# A nanobody against a plasmid stabilization protein

A phenylalanine, set among leucines in a helix, is the most distinctive residue near the N terminus of the target, a plasmid stabilization protein from Opitutae. The binder is a nanobody, numbered sequentially along its chain rather than by an antibody scheme. All structures and binding outcomes here are computed predictions, not measurements.

Target sequence: MPVELRLSKRFLKSLQKLSDEEHARVEDALIRLQKIWGAPHQHTGLSIRRLHSGYFECRAGLDLRIVYRISLDGLEIVLAGNHDDVRRLLRNE

Starting nanobody: QVQLVESGGGLVQAGGSLRLSCAASERTLSLLMVGWFRQAPGKEREFVAAILWLGDTTDYADSVKGRFTISRDNNKNTISLQMNSLKPEDTAVYYCAAGGNSRVSRRPEDYDHWGQGTQVTVSS

Modelled complex:
């Protein structure tokens, strides 16, 4: 059963700067993340990493990452962006 | 901020059809749960239909099931409501709403963004 996703205001704002192609890659990555959630098996190219402050990231493309948090109710999607965007997020935590 | 703009409302005779559209000011609409609500004078806002961005799951109020169809256009930045076999009781202001959840909801409280509404009037 797919995990519930919640798209934060920060995430939605981060999408404003993405190209149509990057937007499509983010959508695809979120669909994949939702499908594999709760399974102890591997994934198809998401490259999931744990970050500081309880954040996780997965890849949506060459220079495109999605940052999220895990909660009791599902996943909160916090940001889509490049390495520098992720670094900036973590610095403010 | 996501800003939603409805269009396609108007006056139509009973039995007629209208197609409402909801466009976002940003390219995020395809990632949201999107719903249509309506409000007739003196009544509470009621759920009409909703669509999820994942899996294209839809839900309809019983009063419109079989007559109305919610869909994404080829451009995922627009959600449409095709309304067929319209009745006078369908007369209302129709609102587009969006929420960042991956689960359909019939509750207005679960939607974070609202349009200003478009009037639909069905004459007998």
């Amino acid at each position: 059963m797919p995990v519930e996703l919640r798209l934060s205001k920060r995430f939605l704002k981060s999408l404003q700067k993405l190209s149509d192609e990057e937007h499509a890659r983010v959508e695809d990555a979120l669909i994949r993340l939702q499908k594999i959630w709760g399974a102890p098996h591997q994934h198809t190219g998401l490259s999931i990493r744990r970050l500081h402050s309880g954040y996780f990231e997965c890849r949506a493309g060459l220079d495109l990452r999605i940052v999220y948090r895990i909660s009791l109710d599902g996943l909160e999607i916090v940001l889509a962006g490049n390495h520098d965007d992720v670094r900036r997020l973590l610095r403010n935590e | 901020q996501v800003q939603l703009v409805e269009s396609g409302g108007g006056l139509v005779q009973a039995g007629g059809s209208l197609r409402l559209s909801c466009a976002a000011s940003e390219r995020t609409l395809s990632l949201l749960m999107v719903g249509w609500f309506r409000q007739a004078p003196g009544k509470e806002r009621e759920f009409v239909a909703a669509i999820l961005w994942l899996g294209d799951t839809t839900d309809y109020a019983d009063s419109v099931k079989g007559r109305f169809t919610i869909s994404r256009d080829n451009n995922k930045n627009t959600i449409s409501l095709q309304m067929n076999s319209l009745k006078p009781e369908d007369t209302a202001v129709y609102y587009c709403a969006a929420g960042g959840n991956s689960r359909v909801s019939r509750r207005p409280e679960d939607y974070d963004h609202w349009g200003q509404g478009t009037q639909v009037t069905v004459s007998s």

Each mutant is built on the baseline, the best design so far, and compared with it. Replacements are always in the binder. The first baseline is the starting nanobody, which has no reliable predicted pose and hence no assignable contacts.

## The binder's CDR loops

Mutant 1 combines S30Y in CDR1 with G100R and S102K in CDR3. Do they leave predicted binding unchanged?

Result: No, it goes down. The larger side chains produce no reliable pose, so contacts cannot explain the decline.

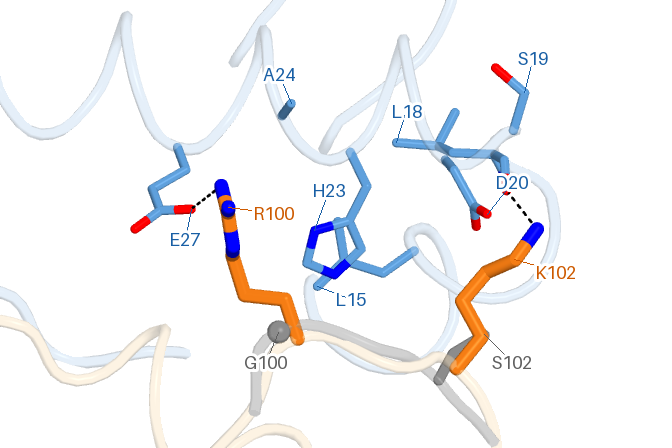
S102K and G100R near target Leu15, His23 and Glu27, with the old binder laid onto the new pose, old side chains gray, new ones orange and target residues blue. Here and below, any dashes link polar atoms that lie close in one sampled model; some don't hold up in repeat predictions, and the text doesn't count them.

Mutant 2 carries L54Y in CDR2 with G100I and S102V in CDR3. Do they render the binder less effective in the model?

Result: Yes, less effective. Making CDR3 more hydrophobic in this way leaves the pose unresolved and the cause unclear.

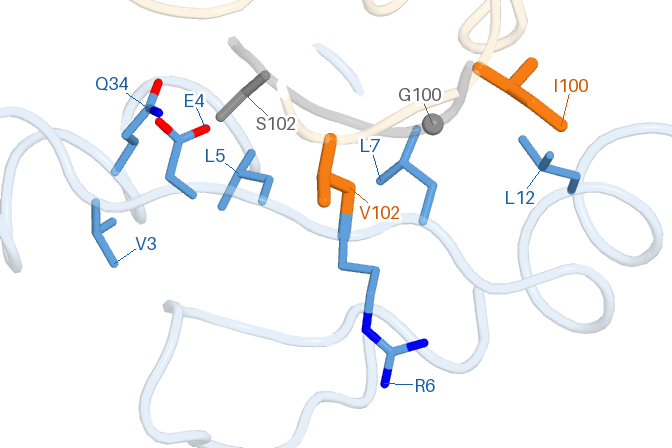
S102V and G100I near target Glu4, Leu5, Leu7 and Gln34.

Mutant 3 alters CDR1 with R27T, L31W and L32E. Which better describes it: a stronger predicted binder than the baseline, or a weaker one?

Result: A weaker one. Again there are no trustworthy contacts to interpret.

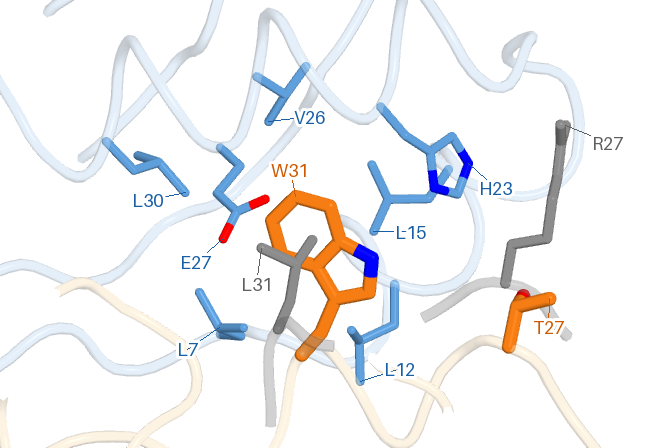
L31W and R27T near target Leu15, His23 and Glu27.

Mutant 4 pairs L52N in CDR2 with N101S and R103N in CDR3. Is it predicted to bind less or more avidly?

Result: Far more avidly, and it becomes the baseline. A defined pose appears, in which binder Ser101 hydrogen-bonds to Glu4 on the target's N-terminal segment and binder Asn103 rests against that glutamate. Asn52 has no lasting contact. Smaller side chains may let CDR3 approach the target's strand, though no single replacement can take the credit.

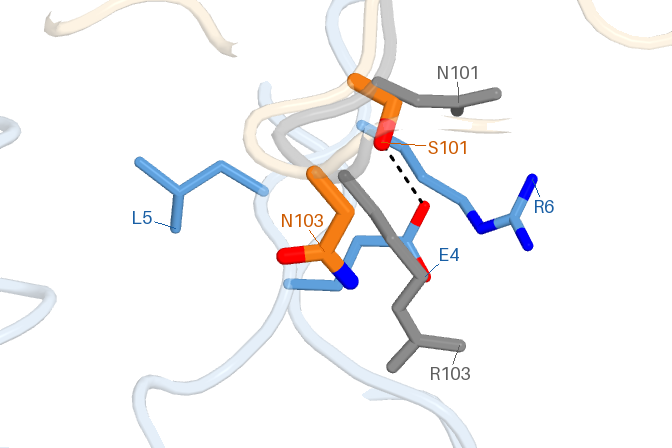
N101S and R103N beside target Glu4, Leu5 and Arg6.

## The target's strand and helices

Mutant 5 carries E26F and S102H. Binder Glu26 grazes target Gln16. Binder Ser102 lies against target Leu5, hydrogen-bonds to its backbone, including a main-chain pairing, and also bonds to target Gln34. Is the mutant predicted to outperform the baseline?

Result: No, it underperforms badly, and the pose is no longer reliable. A histidine ring probably cannot fit where serine bridges strand and helix, although E26F may contribute.

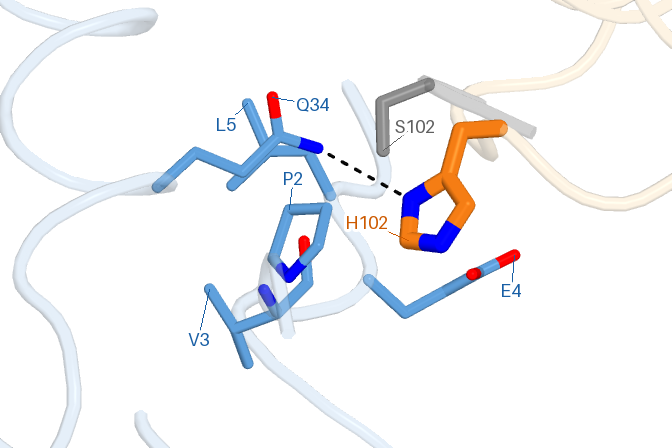
S102H near target Glu4, Leu5 and Gln34.

Mutant 6 makes T28A and S30H in CDR1. Binder Thr28 sits against target Leu15, and binder Ser30 hydrogen-bonds to target Glu27. Is predicted binding unchanged?

Result: No, it falls sharply, and the pose shifts. Ala28 only brushes target Glu27, while His30 meets target Leu12. Binder Leu29 moves onto target Leu7, Leu15 and Glu27, and binder Leu31 leaves target Phe11, His23 and Glu27. Losing the serine's bond may let the loop slip out of register.

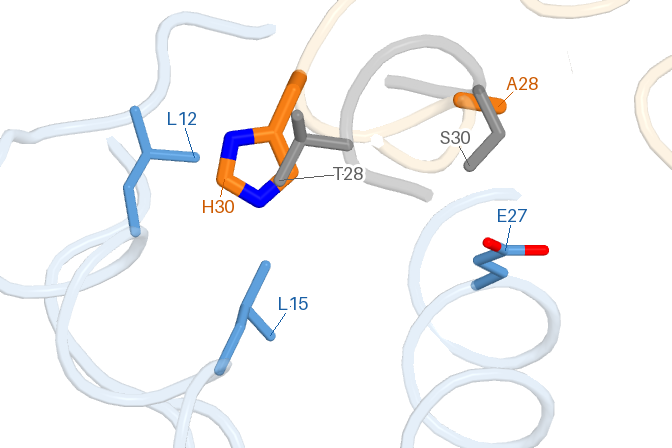
S30H and T28A near target Leu12, Leu15 and Glu27, with the old binder laid onto the new pose.

Mutant 7 combines L54D and S101V. Binder Leu54 contacts target Ile31, and binder Ser101 bonds to target Glu4. Is the binder rendered less effective in the model?

Result: Yes, far less effective, with no dependable pose. Aspartate puts a charge against a hydrocarbon side chain, and valine has no hydroxyl to offer the glutamate. Either mismatch could be responsible.

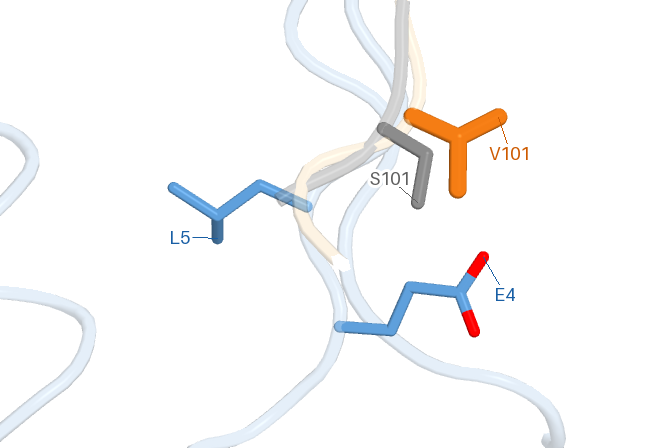
S101V beside target Glu4 and Leu5.

Mutant 8 carries E26Q, S101R and S102K. Binder Glu26 skims target Gln16, while the serines hold target Glu4, Leu5 and Gln34. Is this a stronger or a weaker predicted binder?

Result: A much weaker one, lacking a settled pose. Positive charge might seem to suit target Glu4, but long side chains probably crowd the approach to the strand.

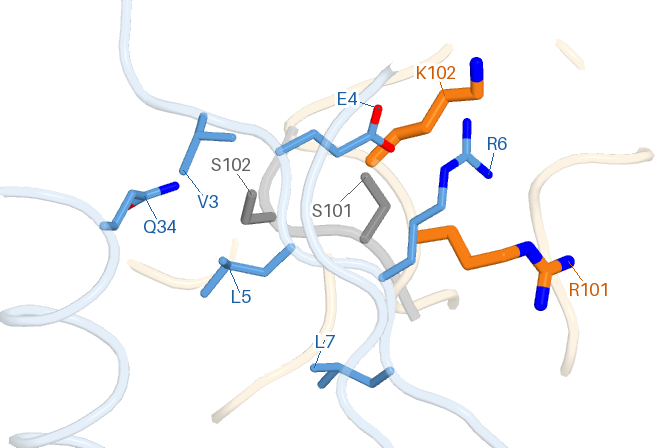
S102K and S101R near target Glu4, Leu5 and Gln34, with the mutant laid onto the baseline pose.

Mutant 9 introduces L54R, S101E and S102R. These remove the leucine touching target Ile31 and the serines bonded to target Glu4, Leu5 and Gln34. Is it expected to bind less or more avidly?

Result: Far less avidly, and no pose is trustworthy. Glu101 would face a like charge on target Glu4, and both arginines seem poorly suited to the spots they inherit.

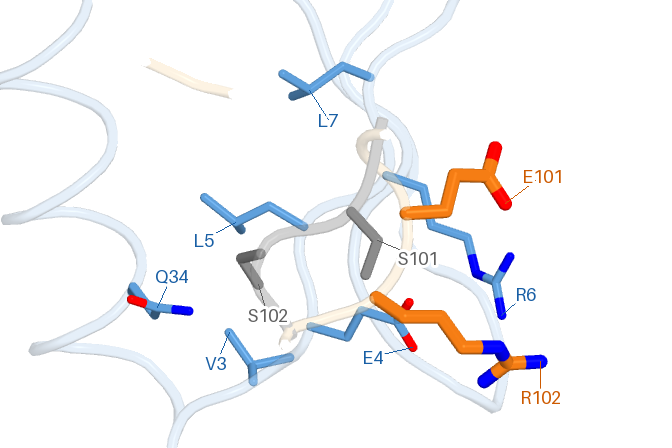
S101E and S102R near target Glu4, Leu5 and Gln34, with the mutant laid onto the baseline pose.

## The center and rim of the interface

Mutant 10 pairs L29F in CDR1 with T57I in CDR2. Neither old residue touches the target consistently. Does it outperform the baseline in the prediction?

Result: Yes, it outperforms, and both replacements are kept. Ile57 reaches target Pro2, Phe29 makes no persistent contact, and binder Leu31 loses touch with target His23. The nonpolar contact with proline plausibly helps, though Phe29 could act by shaping its loop.

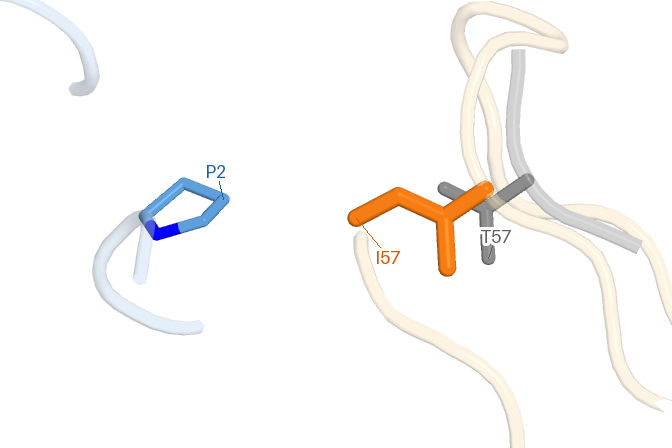
T57I beside target Pro2.

Mutant 11 carries T28N and S102P. Binder Thr28 touches target Leu15, and binder Ser102 bonds to the backbone of target Leu5 and to target Gln34. Does computed binding stay the same?

Result: No, it drops steeply, and the pose becomes uncertain. Proline has neither a backbone NH nor a hydroxyl, so it probably dismantles the serine's bonding. Asparagine may also suit the target leucine less well.

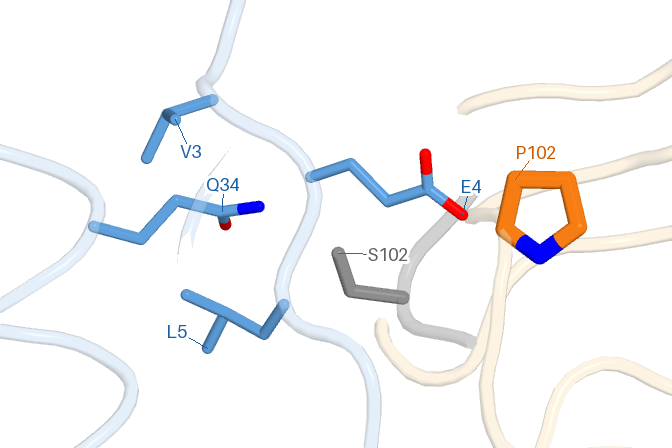
S102P near target Glu4, Leu5 and Gln34, with the mutant laid onto the baseline pose.

Mutant 12 makes S30T, L31I and N103A. Binder Ser30 bonds to target Glu27, Leu31 lies against target Phe11 and Glu27, and Asn103 against target Glu4. Is the binder predicted to be less effective?

Result: Yes, less effective. The new residues keep those contacts, and Ile31 adds target Leu7 and Leu15. Binder Arg27 gains packing against target Asp20 but loses its bond to the backbone of target Leu15. That loss may matter, but the contacts do not clearly explain the decline.

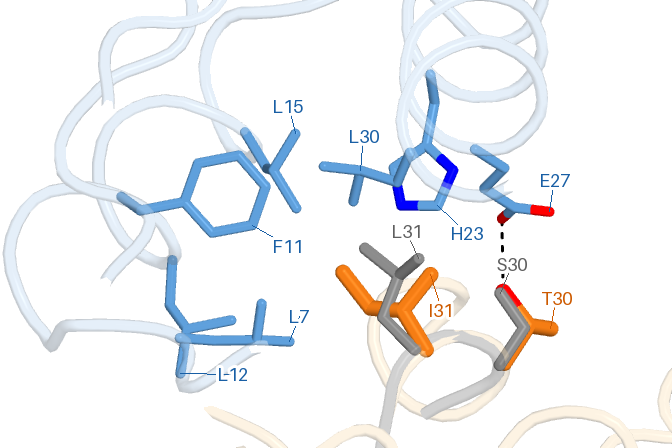
L31I and S30T near target Leu7, Phe11, Leu15 and Glu27.

Mutant 13 combines T28I, G100S and S101N. Binder Thr28 contacts target Leu15, Gly100 pairs with the backbone of target Leu7, and Ser101 bonds to target Glu4. Is it a stronger or a weaker predicted binder?

Result: Neither; it is about equivalent, and the baseline stands. The old contacts survive, while Ile28 adds target Leu12, and Ser100 and Asn101 press closer on their partners. Binder Leu31 also reaches target Leu7, Ser102 bonds to target Glu4, and Asn103 touches target Met1. Extra contacts need not improve a prediction.

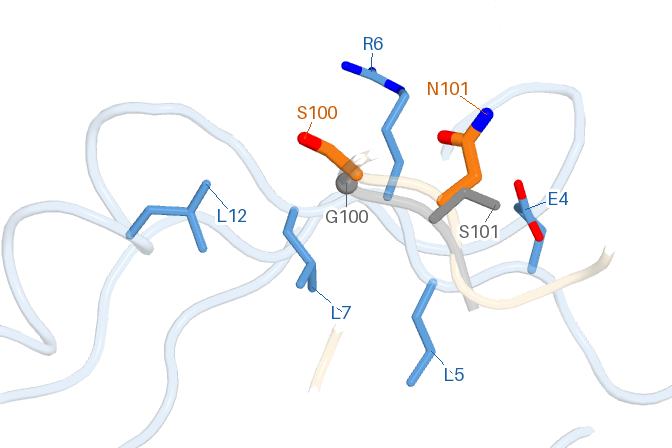
G100S and S101N beside target Glu4, Leu5, Arg6 and Leu7.

Mutant 14 carries S30D and S101D. The old serines hydrogen-bond to target Glu27 and Glu4, respectively. Is it expected to bind less or more avidly?

Result: Far less avidly, with no credible pose. Each replacement swaps a hydrogen-bond donor for a negative charge facing a glutamate, so repulsion is the likely cause.

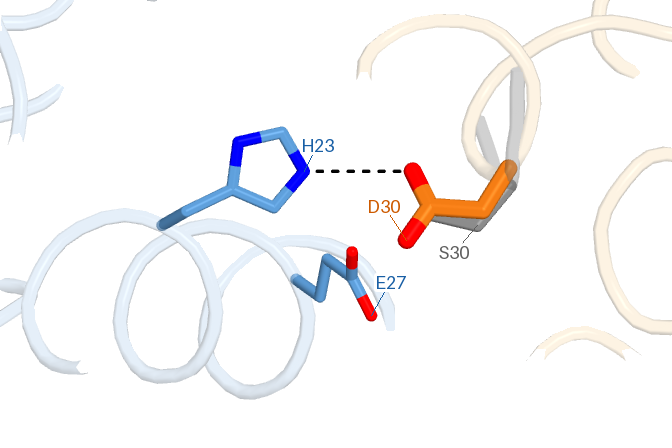
S30D near target His23 and Glu27.

## CDR3 and its neighboring loops

Mutant 15 makes N52G, G100P and N103R. Binder Asn52 has no stable contact, Gly100 pairs with the backbone of target Leu7, and Asn103 touches target Glu4. Is it predicted to outperform the baseline?

Result: Yes, it outperforms, and all three replacements carry forward. Pro100 keeps the backbone bond, presumably through its carbonyl, and adds packing against target Leu7. Arg103, the original residue restored, lies along target Glu4 and bonds to the backbone of target Pro2. Gly52 makes no regular contact. A stiffer loop and a longer reach may both help.

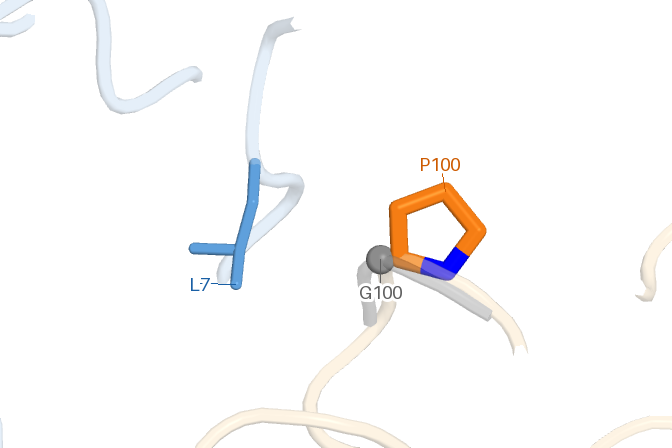
G100P beside target Leu7.

Mutant 16 carries V34T, S101N and S105T. Binder Val34 and Ser105 have no lasting target contacts, while Ser101 bonds to target Glu4. Is predicted binding unchanged?

Result: No, it goes down sharply. Neither threonine engages the target, and Asn101 merely grazes target Glu4, Leu5 and Arg6. Binder Arg103 gains a salt bridge to target Glu4, but binder Trp53 loses its contact with target Leu5 and its bond to target Gln34. The disturbance seems to spread into CDR2.

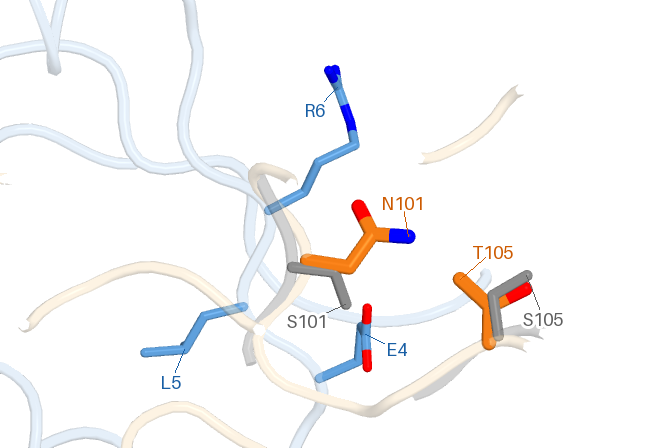
S101N and S105T near target Glu4, Leu5 and Arg6.

Mutant 17 pairs T28I with S101N. Binder Thr28 rests on target Leu15, and Ser101 bonds to target Glu4. Does the pair make the binder less effective in the model?

Result: Yes, far less effective. Ile28 spreads across target Leu12, Leu15 and His23, and Asn101 touches target Glu4 without bonding. Binder Arg27 gains packing on target Asp20 but loses bonds to target His23 and the Leu15 backbone, and binder Trp53 loses its bond to target Gln34. Both replacements were tolerated in mutant 13, alongside Ser100, so their cost appears to depend on context, perhaps the stiffer loop with Pro100.

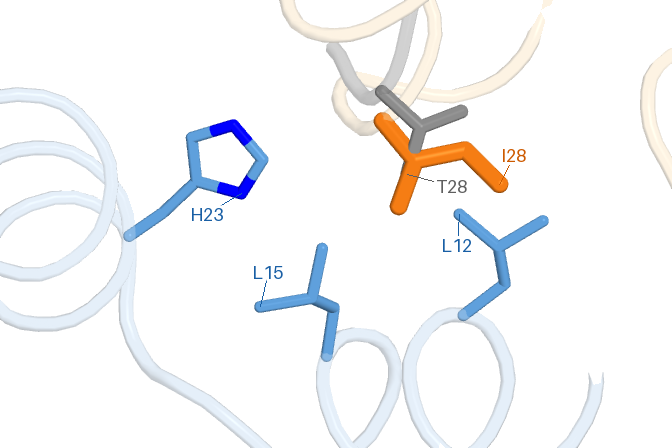
T28I near target Leu12, Leu15 and His23.

Mutant 18 combines L31E, D56N and I57M. Binder Leu31 contacts target Phe11 and Glu27, Asp56 brushes target Pro2, and Ile57 covers target Met1 and Pro2. Is it a stronger or a weaker predicted binder?

Result: A much weaker one, without a reliable pose. Glu31 is the likeliest culprit, since it would set a negative charge between an aromatic ring and another carboxylate.

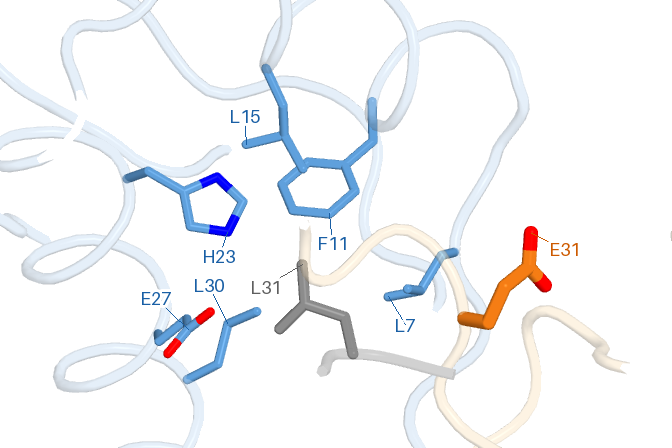
L31E near target Phe11, Leu15 and Glu27, with the mutant laid onto the baseline pose.

Mutant 19 carries T28R, P100S and S101D. Binder Thr28 touches target Leu15, Pro100 bonds to and rests on target Leu7, and Ser101 bonds to target Glu4. Is it predicted to bind less or more avidly?

Result: Far less avidly, and the pose is unresolved. Ser100 was tolerated earlier, so suspicion falls more on Asp101 facing target Glu4 and on bulky Arg28 beside target Leu15.

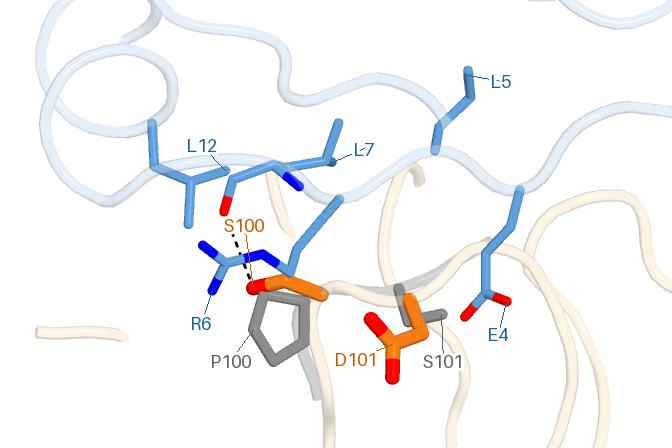
P100S and S101D near target Glu4, Leu5 and Leu7, with the mutant laid onto the baseline pose.

## What the target wants from a binder

The best design is mutant 15, which differs from the start by L29F, L52G, T57I, G100P and N101S. It has a confidently modelled interface and is predicted to bind far better than the starting nanobody.

Final nanobody: QVQLVESGGGLVQAGGSLRLSCAASERTFSLLMVGWFRQAPGKEREFVAAIGWLGDITDYADSVKGRFTISRDNNKNTISLQMNSLKPEDTAVYYCAAGPSSRVSRRPEDYDHWGQGTQVTVSS

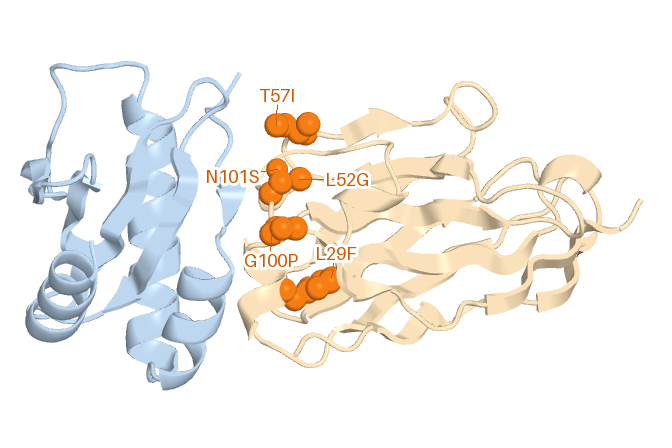
The whole final complex, with the target pale blue, the binder pale orange and side chains that differ from the start as orange spheres.

Along the target's strand, the predictions favor a CDR3 that pairs backbone to backbone. Binder Pro100 meets target Leu7, Ser101 donates a hydrogen bond to target Glu4, and Ser102 links target Leu5 to Gln34. Arg103 extends the contact to target Pro2.

On the helical side, they favor small hydroxyl residues at binder positions 28 and 30, facing target Leu15 and Glu27, and leucine at 31 against target Phe11. Binder Arg27 forms a salt bridge with target Asp20 and bonds to target His23 and the backbone of Leu15, Leu18 and Ser19.

In CDR2, the favored design is hydrophobic. Binder Trp53 covers target Leu5, Leu30 and Ile31 and bonds to target Gln34, Leu54 meets target Ile31, and Ile57 meets target Met1 and Pro2. The roles of binder Arg27 and Trp53 rest on modelled contacts, since neither is replaced in a design with a defined pose.

Because replacements always come in groups, single-position lessons remain inferences. The predictions disfavor acids at binder positions 30, 31 and 101, charge at 54, bulk or proline at 102, and added packing that costs existing hydrogen bonds.